Side-chain swaps in a nanobody directed at a RelE/StbE family toxin

The site poses a mixed chemical problem: aromatic and aliphatic side chains lie beside lysines, arginines and small polar residues, on a surface formed mainly by helices and a loop. A binder has to cover the nonpolar parts while accommodating the charged and hydrogen-bonding groups. The target is a type II toxin-antitoxin mRNA interferase toxin of the RelE/StbE family from Candidatus Shapirobacteria, possibly a single domain of it. Every structure and every effect on binding described here comes from calculation rather than experiment.

Target sequence: MKVIFDTKFRKIIKKRFPKSSMVRYQFTNRLKMFIDDPKNDVLKCHKLTGKMAGLNAMSVNGDVRAIYYMKCEDVACFIDIGTHNQVYGK

Starting nanobody: QVQLQESGGGLVQAGGSLRLSCAASGRLSSDSVSGWFRQAPGKEREFVAAIDWSGSDINYADSVKGRFTISRDNAKNTVYLQMNSLKPEDTAVYYCAAWRIRGVLIVEQYWGQGTQVTVSS

A model of the two together, with the target as the first chain:
């Protein structure tokens, strides 16, 4: 699996999670697992429904999710990251 | 290459205090973050605390907030973890780490050998 980061994602992660944040470390580790095998059970990757149809969620920790779409079969584009309220409560 | 060496671990009674030190053998870049992780027997390594090079960007795990304080002395190339109000649940091997973040991801990591902290009930 190859990954790319949307311009908004790059801004969001820096704004919401400073570089000393546990989330920055956790995201890097979960992304390495995702690149290796997106079906890894720890990641809990799943398709979203309703207003977010066409998007997917990856677990970063118990509350934080990273949101991506599949640009093509082997390329994922990450567009959002945040707590459950930050990503779903919009 | 940077080498990290922890010191200050040991045995302490619950409610006690310890101060861990992490000395770096090489110069860390100003875009680096230093921190502490811990691993209890049979558990995964978990994040404890991190501090950026300037000292202005600090983060703690929820389980240690209010009890642990991370600090650094760049002149001594050393990072500290002051651990107060220790609980048996804090028993673990504590690892010092340093890493560089470029954009979104961590691009370099260095780890110490670990120091044992044992908190008796």
């Amino acid at each position: 699996m190859k990954v790319i980061f949307d311009t908004k994602f790059r801004k969001i992660i820096k704004k919401r999670f400073p570089k000393s944040s546990m989330v920055r470390y956790q995201f890097t580790n979960r992304l390495k697992m995702f690149i290796d095998d997106p079906k890894n059970d720890v990641l809990k990757c799943h398709k979203l429904t309703g207003k977010m149809a066409g998007l997917n969620a990856m677990s970063v920790n118990g509350d934080v999710r990273a949101i991506y779409y599949m640009k093509c079969e082997d390329v994922a584009c990450f567009i959002d990251i945040g707590t459950h309220n930050q990503v779903y409560g919009k | 290459q940077v080498q990290l060496q922890e010191s200050g671990g040991g045995l302490v009674q619950a409610g006690g205090s310890l101060r861990l030190s992490c000395a770096a053998s090489g110069r860390l870049s100003s875009d680096s973050v230093s921190g502490w992780f811990r691993q209890a027997p049979g558990k995964e390594r978990e994040f404890v605390a991190a501090i950026d090079w300037s000292g202005s960007d600090i983060n703690y795990a929820d389980s240690v907030k209010g009890r642990f304080t991370i600090s650094r002395d760049n002149a001594k190339n050393t990072v500290y973890l002051q651990m107060n109000s220790l609980k048996p649940e804090d028993t673990a091997v504590y690892y010092c780490a340093a890493w560089r973040i470029r954009g979104v991801l961590i691009v370099e990591q260095y780890w110490g050998q670990g120091t044992q902290v044992t908190v008796s009930s």

Residues are numbered sequentially along each chain, not by an antibody scheme. Each variant is built from, and compared with, the best design so far.

Variant 1. V104R replaces a CDR3 valine that sits against target Phe5, Phe9, Arg10, Ile13 and Phe27. Predicted affinity decreases sharply, and no reliable complex emerges. A long, charged side chain probably cannot settle into this largely hydrophobic patch, particularly beside Arg10. Valine stays.

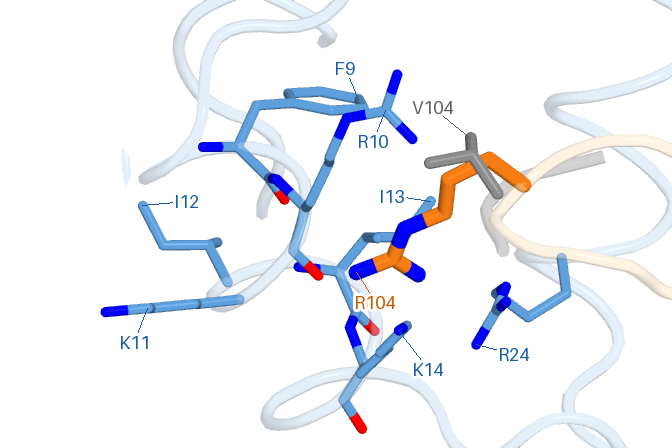
V104R, overlaid on the earlier pose near target Phe9, Arg10 and Ile13, with the old side chain gray, the new one orange and target residues blue. Here and below, any dashes link polar atoms that lie close in one sampled model; only those that persist from model to model count as bonds in the text.

Variant 2. I101Y changes a CDR3 isoleucine in contact with target Lys19 and Arg24. The swap is predicted to improve binding and is carried forward. Tyrosine keeps both contacts, and its flat ring plausibly covers more of the aliphatic stems of these basic residues. Elsewhere, binder Trp99 and Gln109 engage target Tyr25 and the backbone of binder Asp31 bonds to target Lys19, although some other contacts lapse.

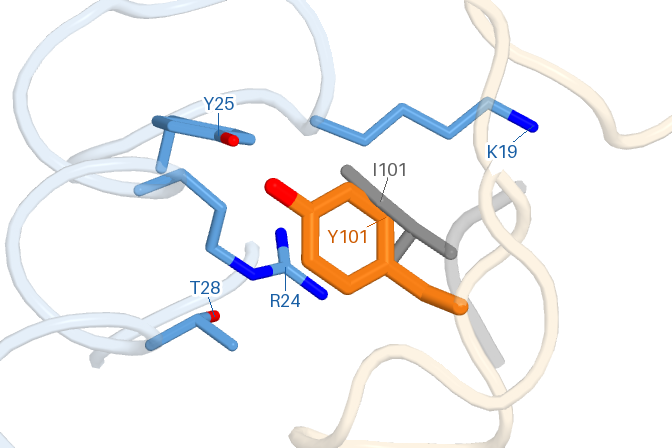
I101Y with target Lys19, Arg24 and Tyr25.

Variant 3. Y101N puts a small amide in place of the ring lying against target Lys19 and Arg24. This variant is expected to be a weaker binder, so tyrosine remains. Asparagine hydrogen-bonds to Arg24 and the Lys19 backbone, but loses the nonpolar contact with Arg24, and binder Trp99 and Gln109 release target Tyr25. The new bonds apparently do not compensate for the lost surface.

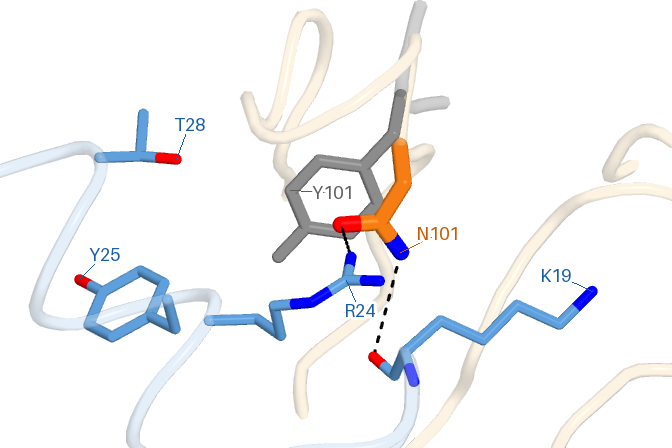
Y101N with target Lys19 and Arg24.

Variant 4. Y101F removes only the hydroxyl from the same residue beside target Lys19 and Arg24. Predicted affinity is essentially unchanged, and tyrosine is kept. Phenylalanine touches both residues, which suggests that the ring supplies most of the benefit in this design.

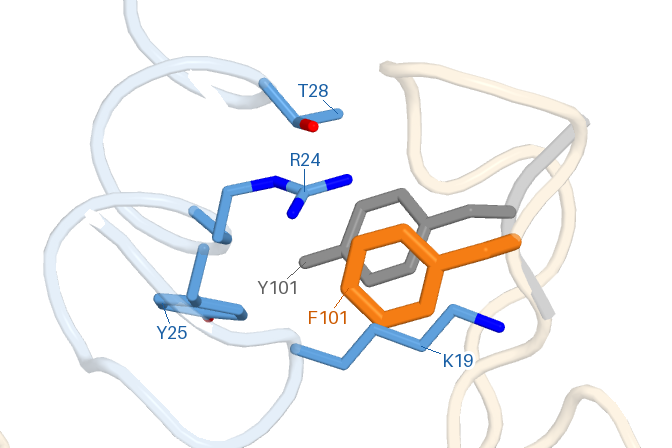
Y101F with target Lys19, Arg24 and Tyr25.

Variant 5. Y101R and L105V together alter two CDR3 residues, the tyrosine at target Lys19 and Arg24 and a leucine touching target Phe5. The pair is computed to be highly unfavorable, yields no dependable binding geometry and is discarded. Repulsion between the new arginine and the two basic target residues is a plausible cause, but the effects of the swaps cannot be separated.

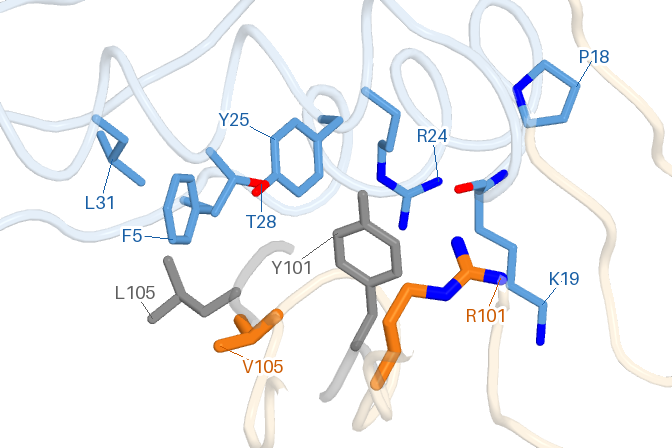
Y101R and L105V, overlaid on the earlier pose near target Phe5, Lys19, Arg24 and Leu31.

Variant 6. N59W changes a CDR2 asparagine touching target Ser21, while Q109E changes a CDR3 glutamine hydrogen-bonded to target Tyr25. Predicted affinity increases, and both swaps enter the best design so far. Trp59 spreads across target Ser20, Ser21 and Met22, and Glu109 retains the bond to Tyr25 while also lying against it. Binder Phe47 reaches Tyr25 too, and binder Asp52 and Asp57 add hydrogen bonds at target Ser20 and Lys19, respectively. Broader coverage by the indole and a negative charge facing a basic target could each help; neither swap is tested alone.

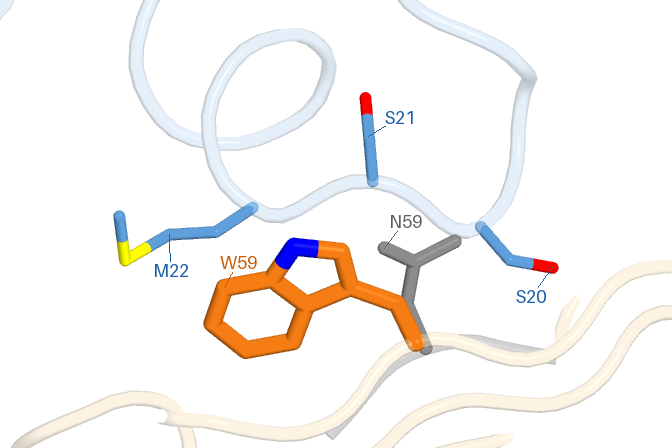
N59W with target Ser20, Ser21 and Met22.

Variant 7. Y101K replaces the tyrosine, which now hydrogen-bonds to the backbone of target Tyr25 as well as touching Lys19 and Arg24. The swap is predicted to impair binding severely, and the nanobody can no longer be placed with confidence. Losing the ring while adding a positive charge between two basic residues is the likely reason. Tyrosine is retained.

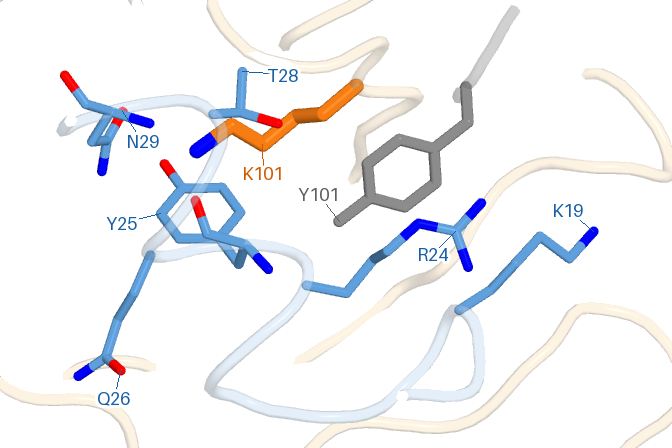
Y101K, overlaid on the earlier pose near target Lys19, Arg24 and Tyr25.

Variant 8. D31Y changes a CDR1 aspartate whose backbone bonds to target Lys19, and G103Q changes a CDR3 glycine that only grazes target Arg24. The result is expected to be a much weaker binder, with no well-defined pose, and neither swap is kept. The loop may need glycine's conformational freedom, or the acidic residue may matter near Lys19. The contacts do not distinguish these possibilities.

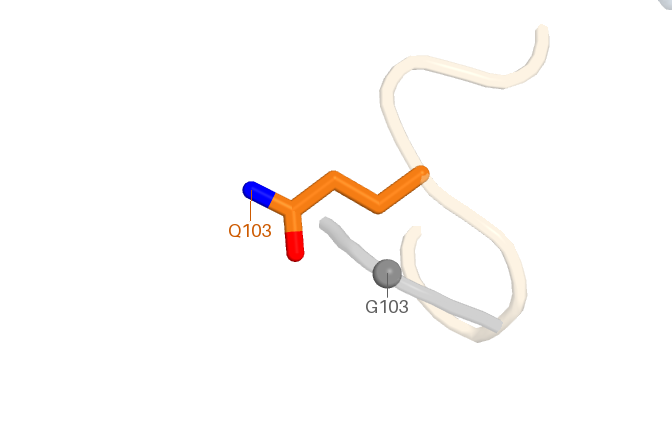
G103Q, with no target residue near enough to be drawn.

Variant 9. L105G deletes a CDR3 side chain that, in the current model, touches target Leu31. The swap is computed to be about neutral, and leucine stays. Glycine makes only marginal contact with target Thr28, so the leucine side chain appears to contribute little net benefit here.

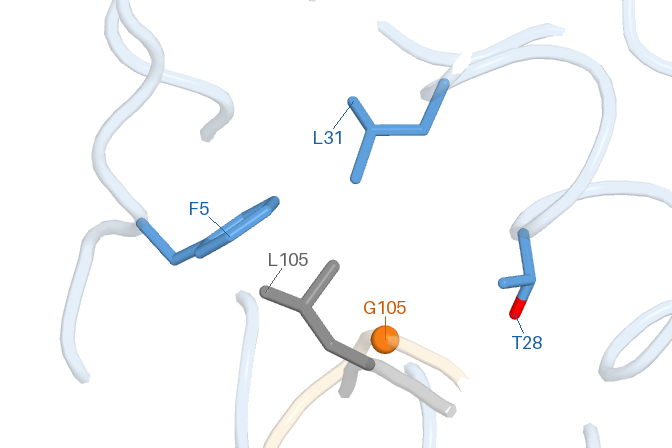
L105G with target Phe5, Thr28 and Leu31.

Variant 10. I106F alters a CDR3 isoleucine resting against target Tyr25 and Thr28. Binding is predicted to improve, and this becomes the best design so far. Phenylalanine keeps both contacts, and its backbone hydrogen-bonds to Thr28. Binder Tyr101 gains bonds to the backbones of target Lys19 and Arg24, while a few other contacts are lost. The larger aromatic side chain probably covers this helical face more fully.

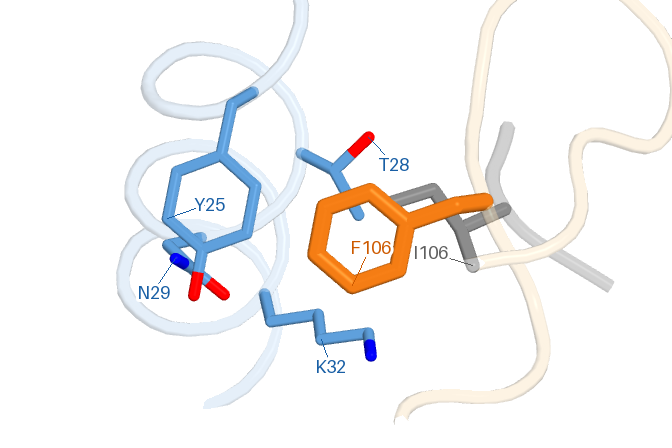
I106F with target Tyr25, Thr28, Asn29 and Lys32.

Variant 11. F106S exchanges that ring, which lies against target Tyr25 and Thr28, for a small polar side chain. Predicted affinity decreases steeply, and the modelled complex becomes unreliable. Serine could in principle make the same backbone bond to Thr28, so the missing nonpolar bulk is the likelier cause. Phenylalanine remains.

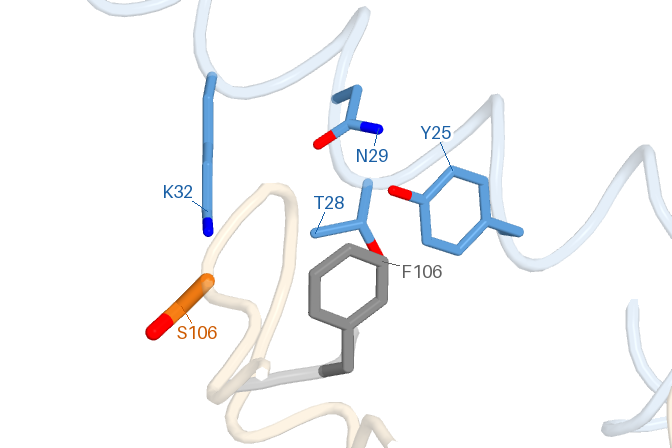
F106S, overlaid on the earlier pose near target Tyr25 and Thr28.

Variant 12. Y101R and F106S remove both the ring bonded to the backbones of target Lys19, Arg24 and Tyr25 and the ring against target Tyr25 and Thr28. The combination is computed to be strongly unfavorable, gives no trustworthy pose and is dropped. F106S alone already has this effect, so the variant says little about arginine itself.

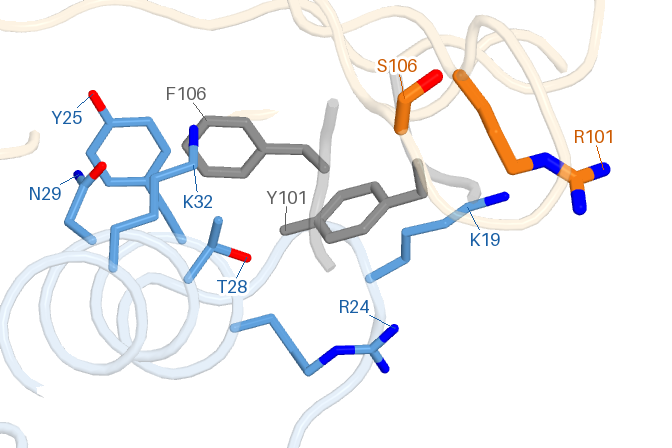
Y101R and F106S, overlaid on the earlier pose near target Lys19, Arg24, Tyr25 and Thr28.

Variant 13. V33D introduces a carboxylate in CDR1, where valine touches target Lys19 and Ser20. It is predicted to impair binding greatly, leaving the nanobody's placement uncertain. Although a lysine is nearby, the position probably needs close nonpolar contact, and burying an aspartate may cost more than any salt bridge returns. Valine is kept.

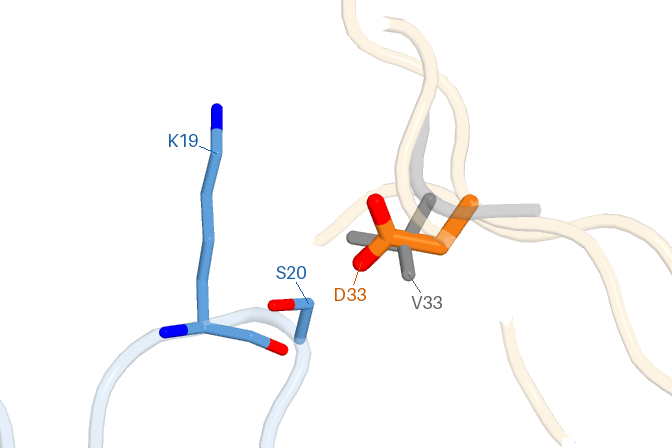
V33D with target Lys19 and Ser20.

Variant 14. Y101W enlarges the ring that touches target Lys19 and bonds to the backbones of Lys19, Arg24 and Tyr25. A far weaker binder is expected, and tyrosine stays. Tryptophan contacts Lys19 and Arg24 but keeps only the Lys19 bond, and binder Val104 loses target Phe27. Since phenylalanine was tolerated earlier without a hydroxyl, the indole's size or shape may be at fault, though the contacts do not fully explain so large a change.

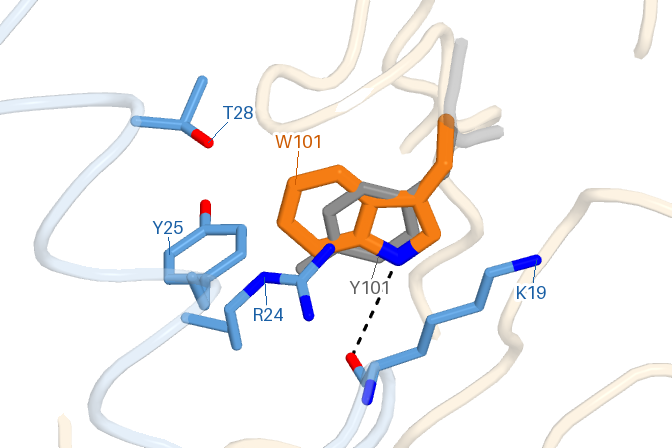
Y101W with target Lys19, Arg24 and Tyr25.

Variant 15. F106V places a small branched side chain where the ring meets target Tyr25 and Thr28. Predicted affinity decreases, so phenylalanine is retained. Valine preserves both contacts and the backbone bond to Thr28, but presumably covers less surface. Together with isoleucine and serine, it points to a preference for nonpolar bulk here.

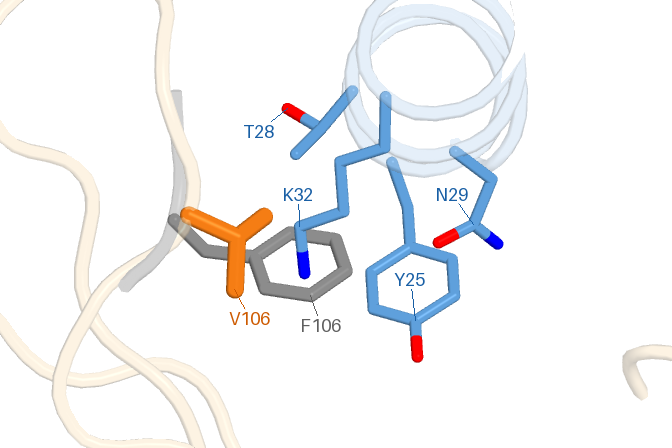
F106V with target Tyr25 and Thr28.

Variant 16. L105I moves the branch point of a CDR3 leucine that now touches target Phe5, Phe27, Thr28 and Leu31. The swap is computed to be favorable and is adopted. Isoleucine touches only Phe27 and Thr28, but binder Tyr101 and Gly103 gain interactions with target Arg24, and binder Val104 reaches target Arg10. Given that glycine was roughly neutral, the benefit may come from how the branched residue shapes the loop more than from its own contacts.

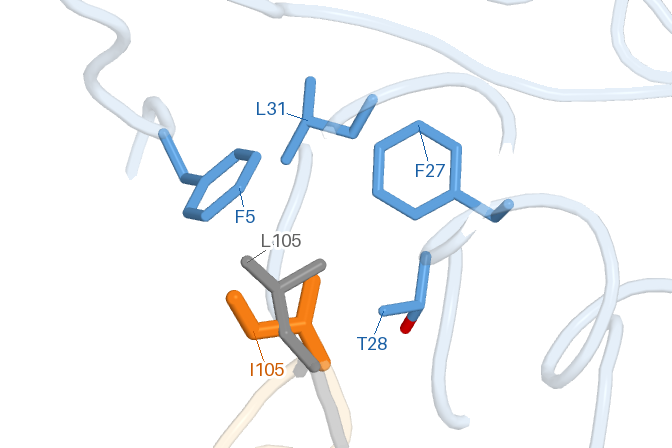
L105I with target Phe5, Phe27, Thr28 and Leu31.

Variant 16 is the best design overall, carrying N59W, I101Y, L105I, I106F and Q109E. It is expected to be a much stronger binder than the starting nanobody, and its interface is modelled with confidence.

Final nanobody: QVQLQESGGGLVQAGGSLRLSCAASGRLSSDSVSGWFRQAPGKEREFVAAIDWSGSDIWYADSVKGRFTISRDNAKNTVYLQMNSLKPEDTAVYYCAAWRYRGVIFVEEYWGQGTQVTVSS

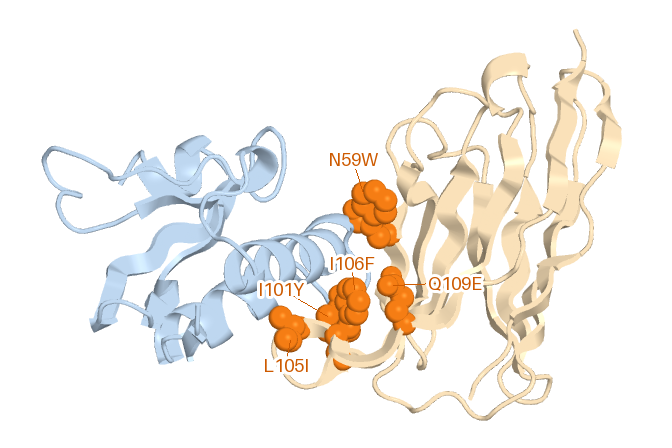
The final complex, with the target pale blue, the binder pale orange and side chains that differ from the start as orange spheres.

Against this target, the predictions favor a CDR3 that presents well-fitted, mostly nonpolar side chains. Binder position 101 prefers a single aromatic ring, tyrosine or phenylalanine, against target Lys19 and Arg24. Position 106 favors phenylalanine over smaller residues at target Tyr25 and Thr28. Valine at 104 suits the patch around target Phe5, Ile13 and Phe27, while 105 is more permissive and does best with isoleucine.

Around the target's Lys19 to Ser21 loop and adjacent Met22, the favored arrangement uses binder Val33 and Trp59 for close contact and Asp52 and Asp57 for hydrogen bonds. Binder Phe37, Phe47, Trp99 and Glu109 surround target Tyr25, with Trp59 and Glu109 supported only as a pair. The predictions argue against positive charge at binder positions 101 and 104, aspartate at 33, asparagine or tryptophan at 101, small side chains at 106, and the joint replacement of Asp31 and Gly103 with larger residues.